The target is a BrnT family toxin from Cyanophyceae, possibly a single domain of it.

Target sequence: MSYLNNVTFFDSVTVFADPYLLIADDTKHSQTEKREQAIGEAESGKILVVVFTRRANSIRIISARPANKKERKLYAQRTTK

Starting nanobody, numbered sequentially along the chain: QVQLQESGGGLVQAGGSLRLSCAASGTSYPINLMGWYRQAPGKEREFVATINRGGLEVYADSVKGRFTISRDNAKNTVYLQMNSLKPEDTAVYYCAVGIYRGRLRTYWGQGTQVTVSS

The predicted pose of the binder on its target:
């Protein structure tokens, strides 16, 4: 699990340690696969958007990327003023 | 200082089972993430499984269905039940915990050897 553009699988997994984690549905109308997004701070200090699927109490990470400016602003609003 | 104590490693035949334990001490902060990573000789450390405070579990594809992670919050201890072991599971297994104090900080154990013989 090496680095690829500064988003590693390790960093993606650590997002789920964030007590301020923001989770939203990523499921589209097609419903071929239920997906969710997590926006949170990884161990690296980066704010990531992690797309995942849920099965019972476990998840499978599909993809991860750095949050864009709008997403980072949304995240910052959750950590209050 | 945060200290991690792993146990339960050893030698086992293919198809066998082992249960790893890791107890965390030296902190009064909640442990937000607990998990296991492994490193085989000459390879990079790879993710195995994690469990957060809410009980959300993440597994590497290579161990899904064979390994089960769990935690005991009263003992600050994480476990890895490893079933149907294969020679490719041979590695040093490292416990890791994430503690959030303004930022997530990851602490690592010394590792415990797991050897799976054919």

Every structure and outcome we discuss is a computed prediction, plausible but untested by experiment.

## Round 1: Position 30

First, p.Pro30Asp and binding to the target. Predicted shift: essentially none. This CDR1 position makes no steady contact as either proline or aspartate. Nearby, binder Asn32 loses its hydrogen bond to the backbone of target Ala17, apparently at little cost. The starting nanobody remains our parent sequence, the best design so far and the one we change next.

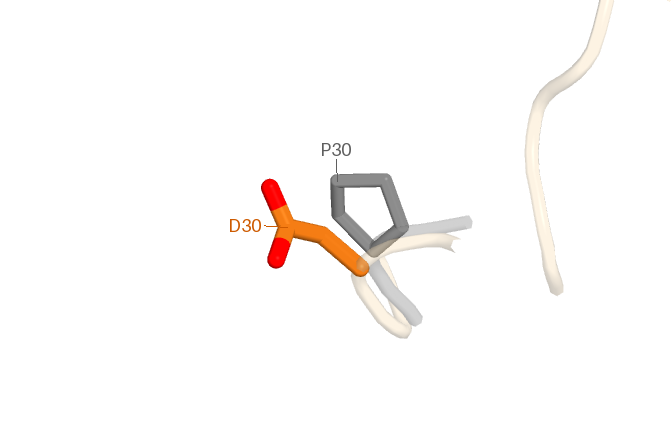
Here is p.Pro30Asp, old side chain gray and new orange, with no target residue (blue in other close-ups) near enough to draw. Each close-up shows one of several predicted models, with close polar atoms joined by dashes; the text goes by what most predictions agree on, which may be fewer bonds.

## Round 2: Positions 56, 57 and 100

The combination p.Leu56Pro/p.Glu57Lys/p.Tyr100Asp probably impairs binding severely. In the parent sequence, CDR2 Leu56 rests against target Phe16 and Ile59, binder Glu57 pairs backbones with target Asn57 and Ile59, and CDR3 Tyr100 lies on target Pro19 and Tyr20. The variant cannot be placed reliably. Proline may distort the backbone pairing, though we cannot separate the three changes.

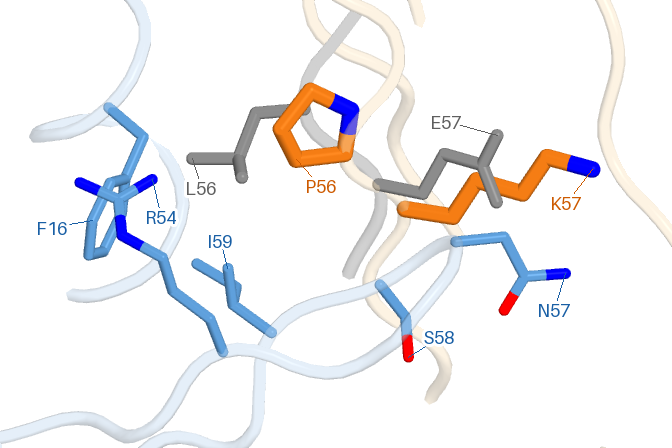
We see p.Leu56Pro/p.Glu57Lys beside target Phe16, Asn57, Ser58 and Ile59.

## Round 3: Position 100

If we engineer in p.Tyr100Met, the target is predicted to find an essentially unchanged partner. Methionine keeps the contact with target Pro19 and gives up Tyr20, suggesting that the binder's aromatic ring is dispensable. With nothing gained, the parent sequence stays.

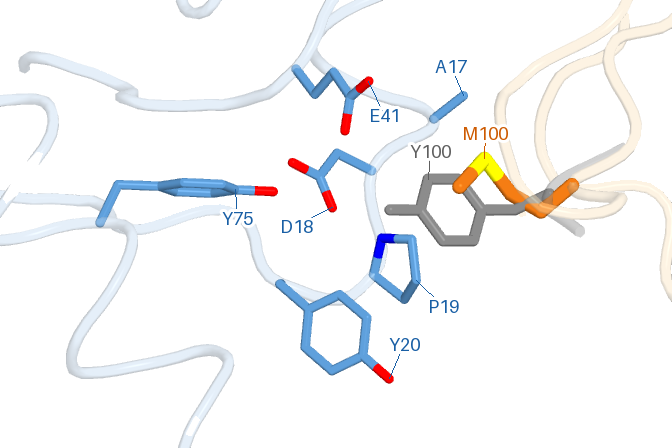
The change p.Tyr100Met appears with target Asp18, Pro19, Tyr20 and Glu41.

## Round 4: Positions 57 and 100

Following p.Glu57Met/p.Tyr100Leu, we expect the target to be bound better than by the parent sequence. Binder Met57 keeps the backbone hydrogen bond to target Ile59 and lies against target Asn57 and Ser58, though the bond to Asn57 drops out. Binder Leu100 touches only target Pro19, much as methionine did. That resemblance hints that the gain comes from position 57, but neither change is tested alone. We carry both forward.

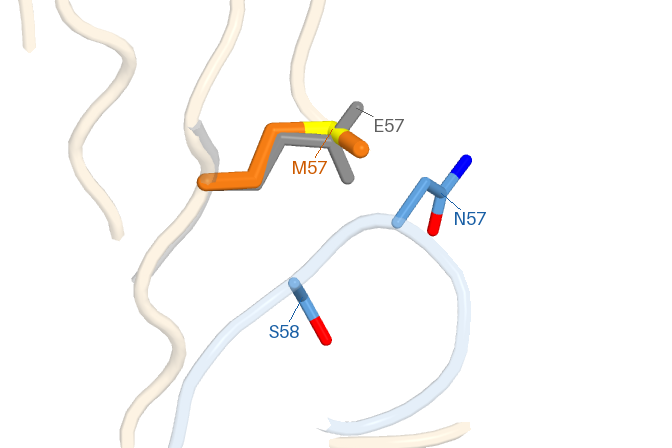
Here p.Glu57Met sits beside target Asn57 and Ser58.

## Round 5: Positions 32, 105 and 106

With p.Asn32Met/p.Arg105Tyr/p.Thr106Ile, the binder is expected to bind far less tightly. CDR1 Met32 touches target Ala17 and Pro19 but gives up the hydrogen bond to Ala17. In CDR3, Tyr105 loses arginine's glancing contact with target Glu43, while Ile106 touches target Phe10 and Glu43 without the former backbone hydrogen bond to Glu43. Stripping polar partners from that acidic residue may be the cost.

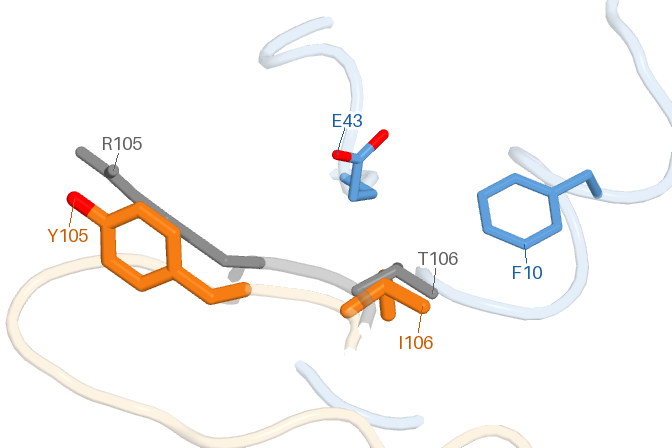
This view shows p.Arg105Tyr/p.Thr106Ile with target Phe10 and Glu43.

## Round 6: Positions 56, 104 and 106

The p.Leu56Gly/p.Leu104Phe/p.Thr106Ser variant is one to drop, with far weaker predicted binding. No convincing complex emerges, so we reason from the old contacts. Glycine removes the side chain that covers target Phe16 and Ile59. Phenylalanine adds bulk where CDR3 Leu104 fits among target Thr14, Ala17 and Glu43, and serine removes a methyl group near target Phe10. Any of these could contribute.

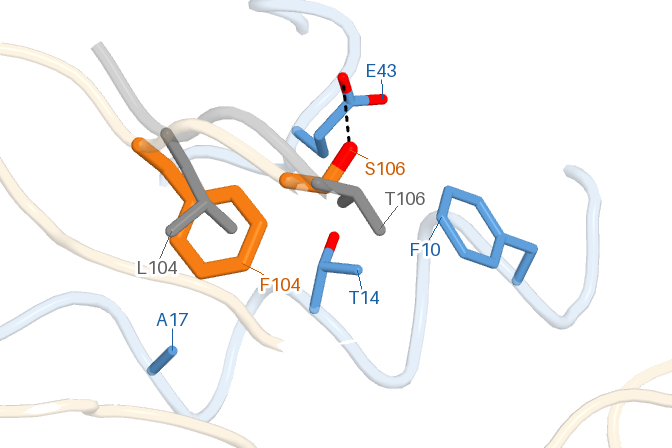
We see p.Leu104Phe/p.Thr106Ser among target Phe10, Thr14, Ala17 and Glu43.

## Round 7: Positions 33, 55 and 104

Next, p.Leu33Asp/p.Gly55Ser/p.Leu104Val and binding. Predicted direction: sharply downward. CDR1 Leu33 normally lies along the target helix at Val13, Thr14 and Ala17, sharing the latter two with binder Leu104, while CDR2 Gly55 only brushes target Asn57. The variant's placement is uncertain, but a charge on that largely nonpolar surface is a plausible liability, as is valine's shorter reach.

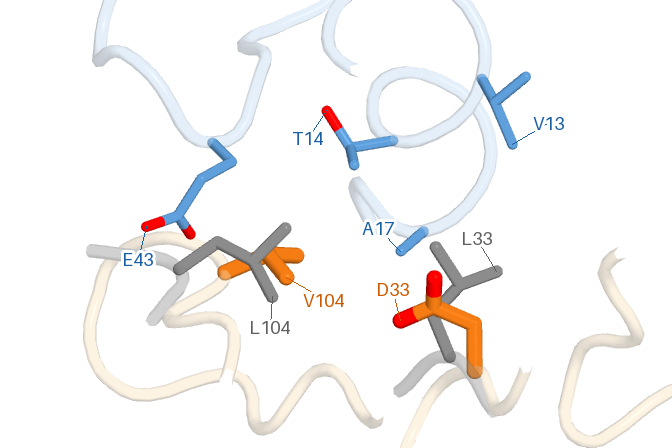
The pair p.Leu33Asp/p.Leu104Val appears with target Val13, Thr14, Ala17 and Glu43.

## Round 8: Position 58

The single change p.Val58Asn probably improves binding, according to the prediction. This CDR2 valine touches Ile59 and Ile61 on a target strand, whereas asparagine keeps only Ile59. Binder Leu56 picks up target Asn57, but binder Leu33 lets go of target Thr14, and binder Met57 and Tyr59 leave target Ser58. These contacts do not readily explain the gain. Asn58 joins the parent sequence.

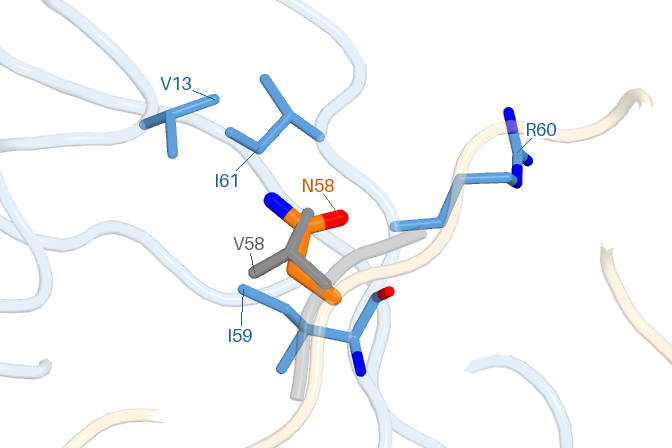
Here is p.Val58Asn near target Val13, Ile59, Arg60 and Ile61.

## Round 9: Positions 50, 100 and 103

If we introduce p.Thr50Phe/p.Leu100Val/p.Arg103Asp, the target is expected to find a much looser partner. CDR2 Phe50 reaches beyond target Val13 to Phe16, while binder Leu56 loses target Asn57 and Ile59, which suggests crowding. Binder Val100 now only grazes target Pro19 and Ala17. And where CDR3 Arg103 skims target Glu41 and Glu43, aspartate puts a negative charge close to Glu41, probably causing repulsion.

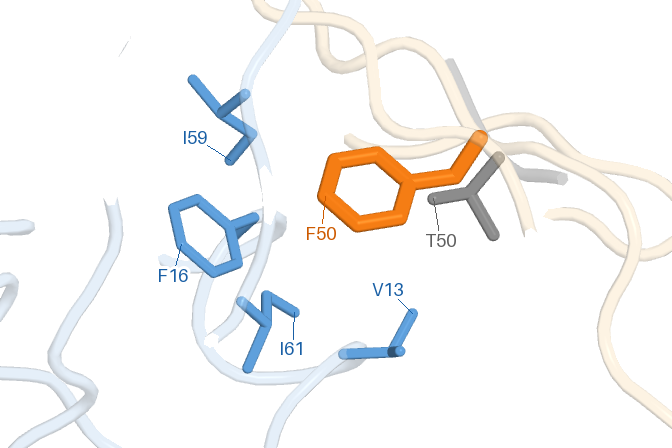
This view shows p.Thr50Phe with target Val13, Phe16, Ile59 and Ile61.

## Round 10: Positions 58, 103 and 104

Following p.Asn58Asp/p.Arg103Lys/p.Leu104Phe, the target is predicted to be bound far worse than by the parent sequence. We have no trustworthy new contacts to inspect. Lysine preserves the charge at binder position 103, so suspicion falls more on an aspartate beside target Ile59, or on a rigid ring in leucine's place against target Thr14, Ala17 and Glu43.

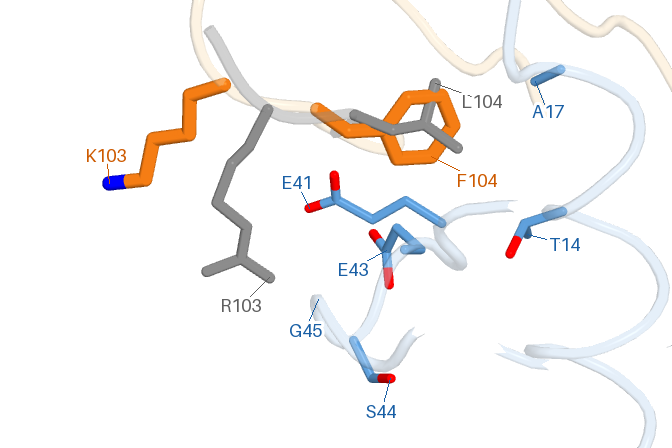
Overlaid on the earlier design's pose, p.Arg103Lys/p.Leu104Phe appears with target Thr14, Ala17, Glu41 and Glu43.

## Round 11: Positions 32, 98 and 100

With p.Asn32Glu/p.Gly98Thr/p.Leu100Arg, the binder is expected to bind more tightly. Where leucine touches only target Pro19, Arg100 lies across Pro19 and Tyr20 and forms salt bridges with target Asp18 and Glu41. Arginine suits such a site, with a long stem for packing and a positive tip for the acids.

CDR3 Thr98 adds a contact with target Ala17 that glycine lacks. Binder Glu32 gives up the hydrogen bond to Ala17 but touches both it and Pro19, and binder Leu104 trades target Thr14 for Ala42. The salt bridges are an attractive explanation, although no change is isolated. All three enter the parent sequence.

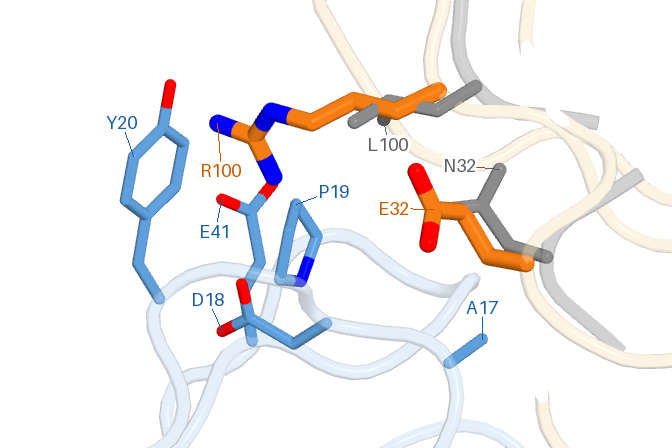
We see p.Asn32Glu/p.Leu100Arg with target Ala17, Asp18, Pro19, Tyr20 and Glu41.

## Round 12: Positions 55, 58 and 104

The p.Gly55Leu/p.Asn58Trp/p.Leu104Asn variant is set aside, as its modelled binding is much worse. Binder Leu55 still hardly reaches target Asn57. Trp58 spreads from target Ile59 onto Phe9, Val13 and Ile61, while binder Leu56 loses target Phe16 and binder Glu32 loses target Pro19. Binder Asn104 hydrogen-bonds to the backbones of target Thr14 and Glu41 but abandons Ala17 and Ala42. The new contacts apparently fail to repay the lost packing.

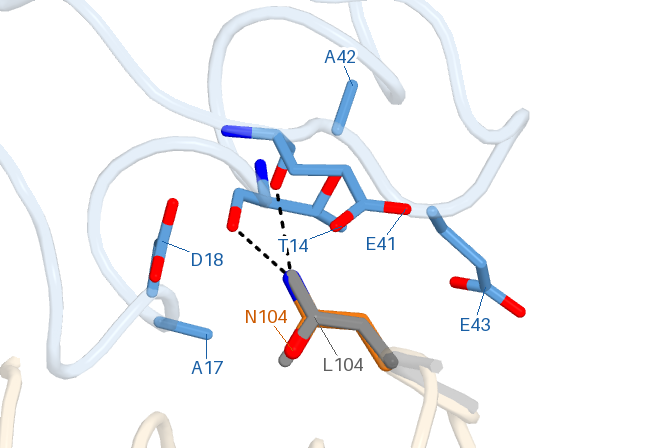
Here p.Leu104Asn sits among target Thr14, Ala17, Glu41, Ala42 and Glu43.

## Round 13: Positions 58 and 100

Now p.Asn58Arg/p.Arg100His and binding. Predicted direction: downward. Binder Arg58 adds target Phe9 and Ile61 to its Ile59 contact and hydrogen-bonds to target Ser12, while binder Thr50 loses target Val13. Binder His100 retains only target Pro19. Shorter and mostly uncharged, it makes neither salt bridge, a loss that may outweigh anything gained at position 58.

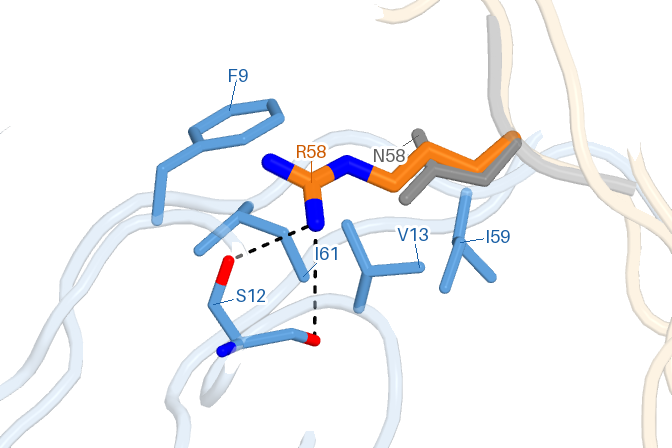
The change p.Asn58Arg appears with target Phe9, Ser12, Ile59 and Ile61.

## Round 14: Position 33

On its own, p.Leu33Phe is predicted to impair binding. The ring keeps leucine's contacts with target Val13 and Ala17 and adds Phe16, but binder Thr50 comes away from Val13. We can infer that space along this helix is limited, so a larger side chain may gain contact at a neighbour's expense.

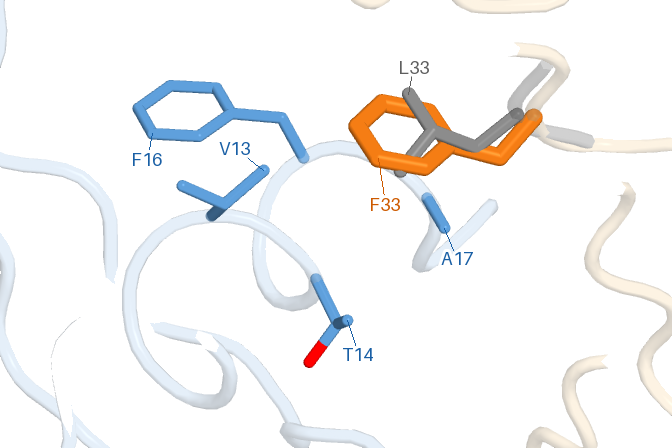
This view shows p.Leu33Phe against target Val13, Thr14, Phe16 and Ala17.

## Round 15: Positions 52, 104 and 105

If we build in p.Asn52Phe/p.Leu104Phe/p.Arg105Met, we expect a far looser partner for the target. The prediction settles on no dependable arrangement. Phenylalanine's side chain cannot reproduce the hydrogen bond from CDR2 Asn52 to the backbone of target Phe16, and methionine removes a positive charge near target Glu43. Binder Phe104 again may fit poorly against target Ala17, Ala42 and Glu43, though it comes in company each time.

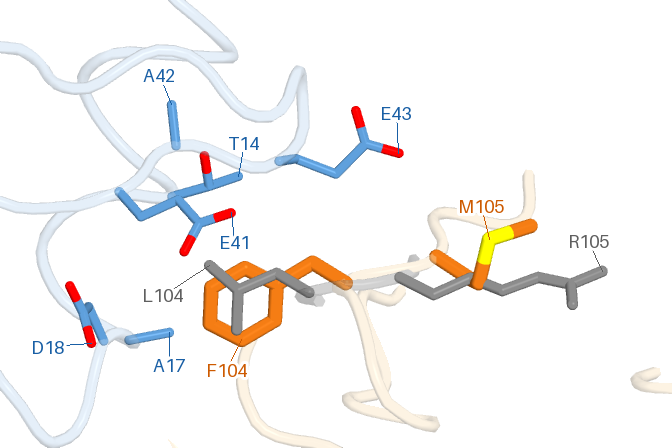
We see p.Leu104Phe/p.Arg105Met beside target Ala17, Ala42 and Glu43.

## Round 16: Position 55

Following p.Gly55Arg, the target is predicted to be bound about as well as by the parent sequence. Glycine and arginine alike make only marginal contact with target Asn57. This CDR2 position seems peripheral enough to accept a large, charged side chain without benefiting from it, and we keep glycine.

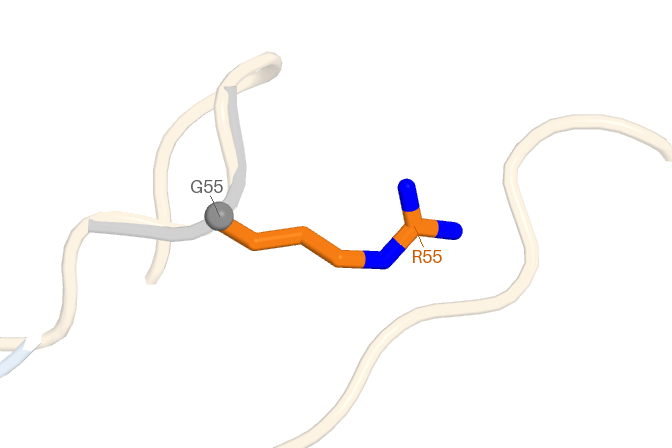
Here is p.Gly55Arg, with no target residue close enough to draw.

## Round 17: Positions 104 and 106

With p.Leu104Lys/p.Thr106Met, we expect the binder to hold on much less tightly. Binder Lys104 exchanges packing against target Ala17, Ala42 and Glu43 for contact with Asp18 and hydrogen bonds to the Thr14 and Glu41 backbones. Binder Arg100 loses its salt bridge to Asp18, perhaps through competition with the lysine. Binder Met106 keeps target Phe10 and the backbone bond to Glu43, but lacks threonine's hydroxyl and its additional hydrogen bond.

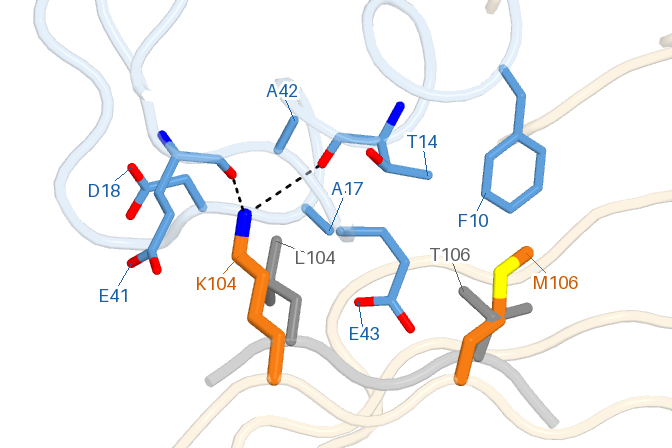
The pair p.Leu104Lys/p.Thr106Met appears with target Phe10, Thr14, Asp18, Glu41 and Glu43.

## Round 18: Positions 33, 55 and 100

The p.Leu33Ile/p.Gly55Val/p.Arg100Gln variant is one we discard, since predicted binding falls steeply. Its position on the target is unresolved. Neutral glutamine cannot preserve the salt bridges to target Asp18 and Glu41. Isoleucine may also sit less well against target Val13 and Ala17, and valine may strain the binder loop beside target Asn57, but their shares are unknown.

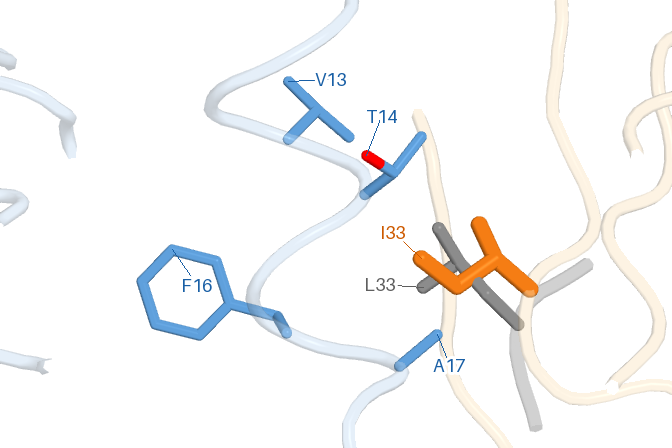
This view shows p.Leu33Ile with target Val13, Thr14, Phe16 and Ala17.

## What the target wants

The best design overall comes from round 11 and carries p.Asn32Glu/p.Glu57Met/p.Val58Asn/p.Gly98Thr/p.Tyr100Arg relative to the start. It is predicted to bind far better than the starting nanobody, with a confidently modelled interface.

Final sequence: QVQLQESGGGLVQAGGSLRLSCAASGTSYPIELMGWYRQAPGKEREFVATINRGGLMNYADSVKGRFTISRDNAKNTVYLQMNSLKPEDTAVYYCAVTIRRGRLRTYWGQGTQVTVSS

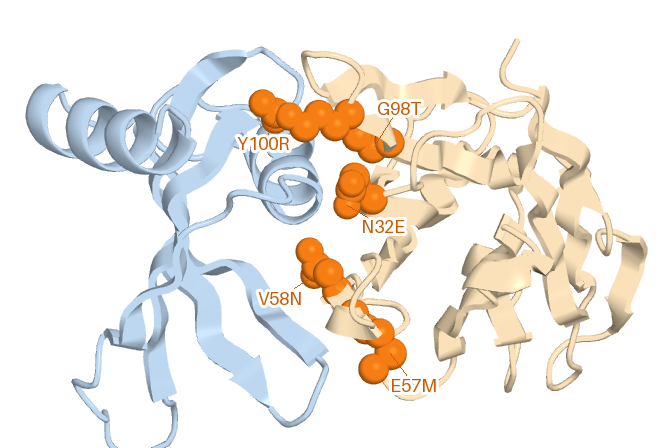
The whole final complex shows the target in pale blue, the binder in pale orange, and side chains that differ from the start as orange spheres.

The predictions favor a closely fitted, largely nonpolar surface over the target helix. Framework aromatics Tyr37 and Trp108 meet target Phe10, and binder Phe47 meets target Phe9 and Val13, though none is varied here. Modest side chains at binder Leu33, Thr50 and Thr98 cover target Val13 and Ala17, with binder Glu32 alongside and binder Asn52 hydrogen-bonding to the target backbone.

On one side of that helix, they favor CDR2 backbone pairing with target Asn57 and Ile59, with leucine at binder position 56, methionine at 57 and a small, neutral asparagine at 58. On the other, they favor binder Arg100 reaching target Asp18 and Glu41, binder Arg103 bonding to the backbone of target Ser44, and binder Thr106 offering a hydroxyl to target Glu43. Leucine looks especially worth keeping at binder position 104, since every variant replacing it fares far worse, although always with other changes present.

What the predictions discourage is extra bulk at binder position 33 and, less certainly because the changes come in groups, large rings at 50, 52 or 58, proline or glycine at 56, and negative charge against the helix's nonpolar face or beside target Glu41. They appear to reward fit and matching charge more than added contact alone.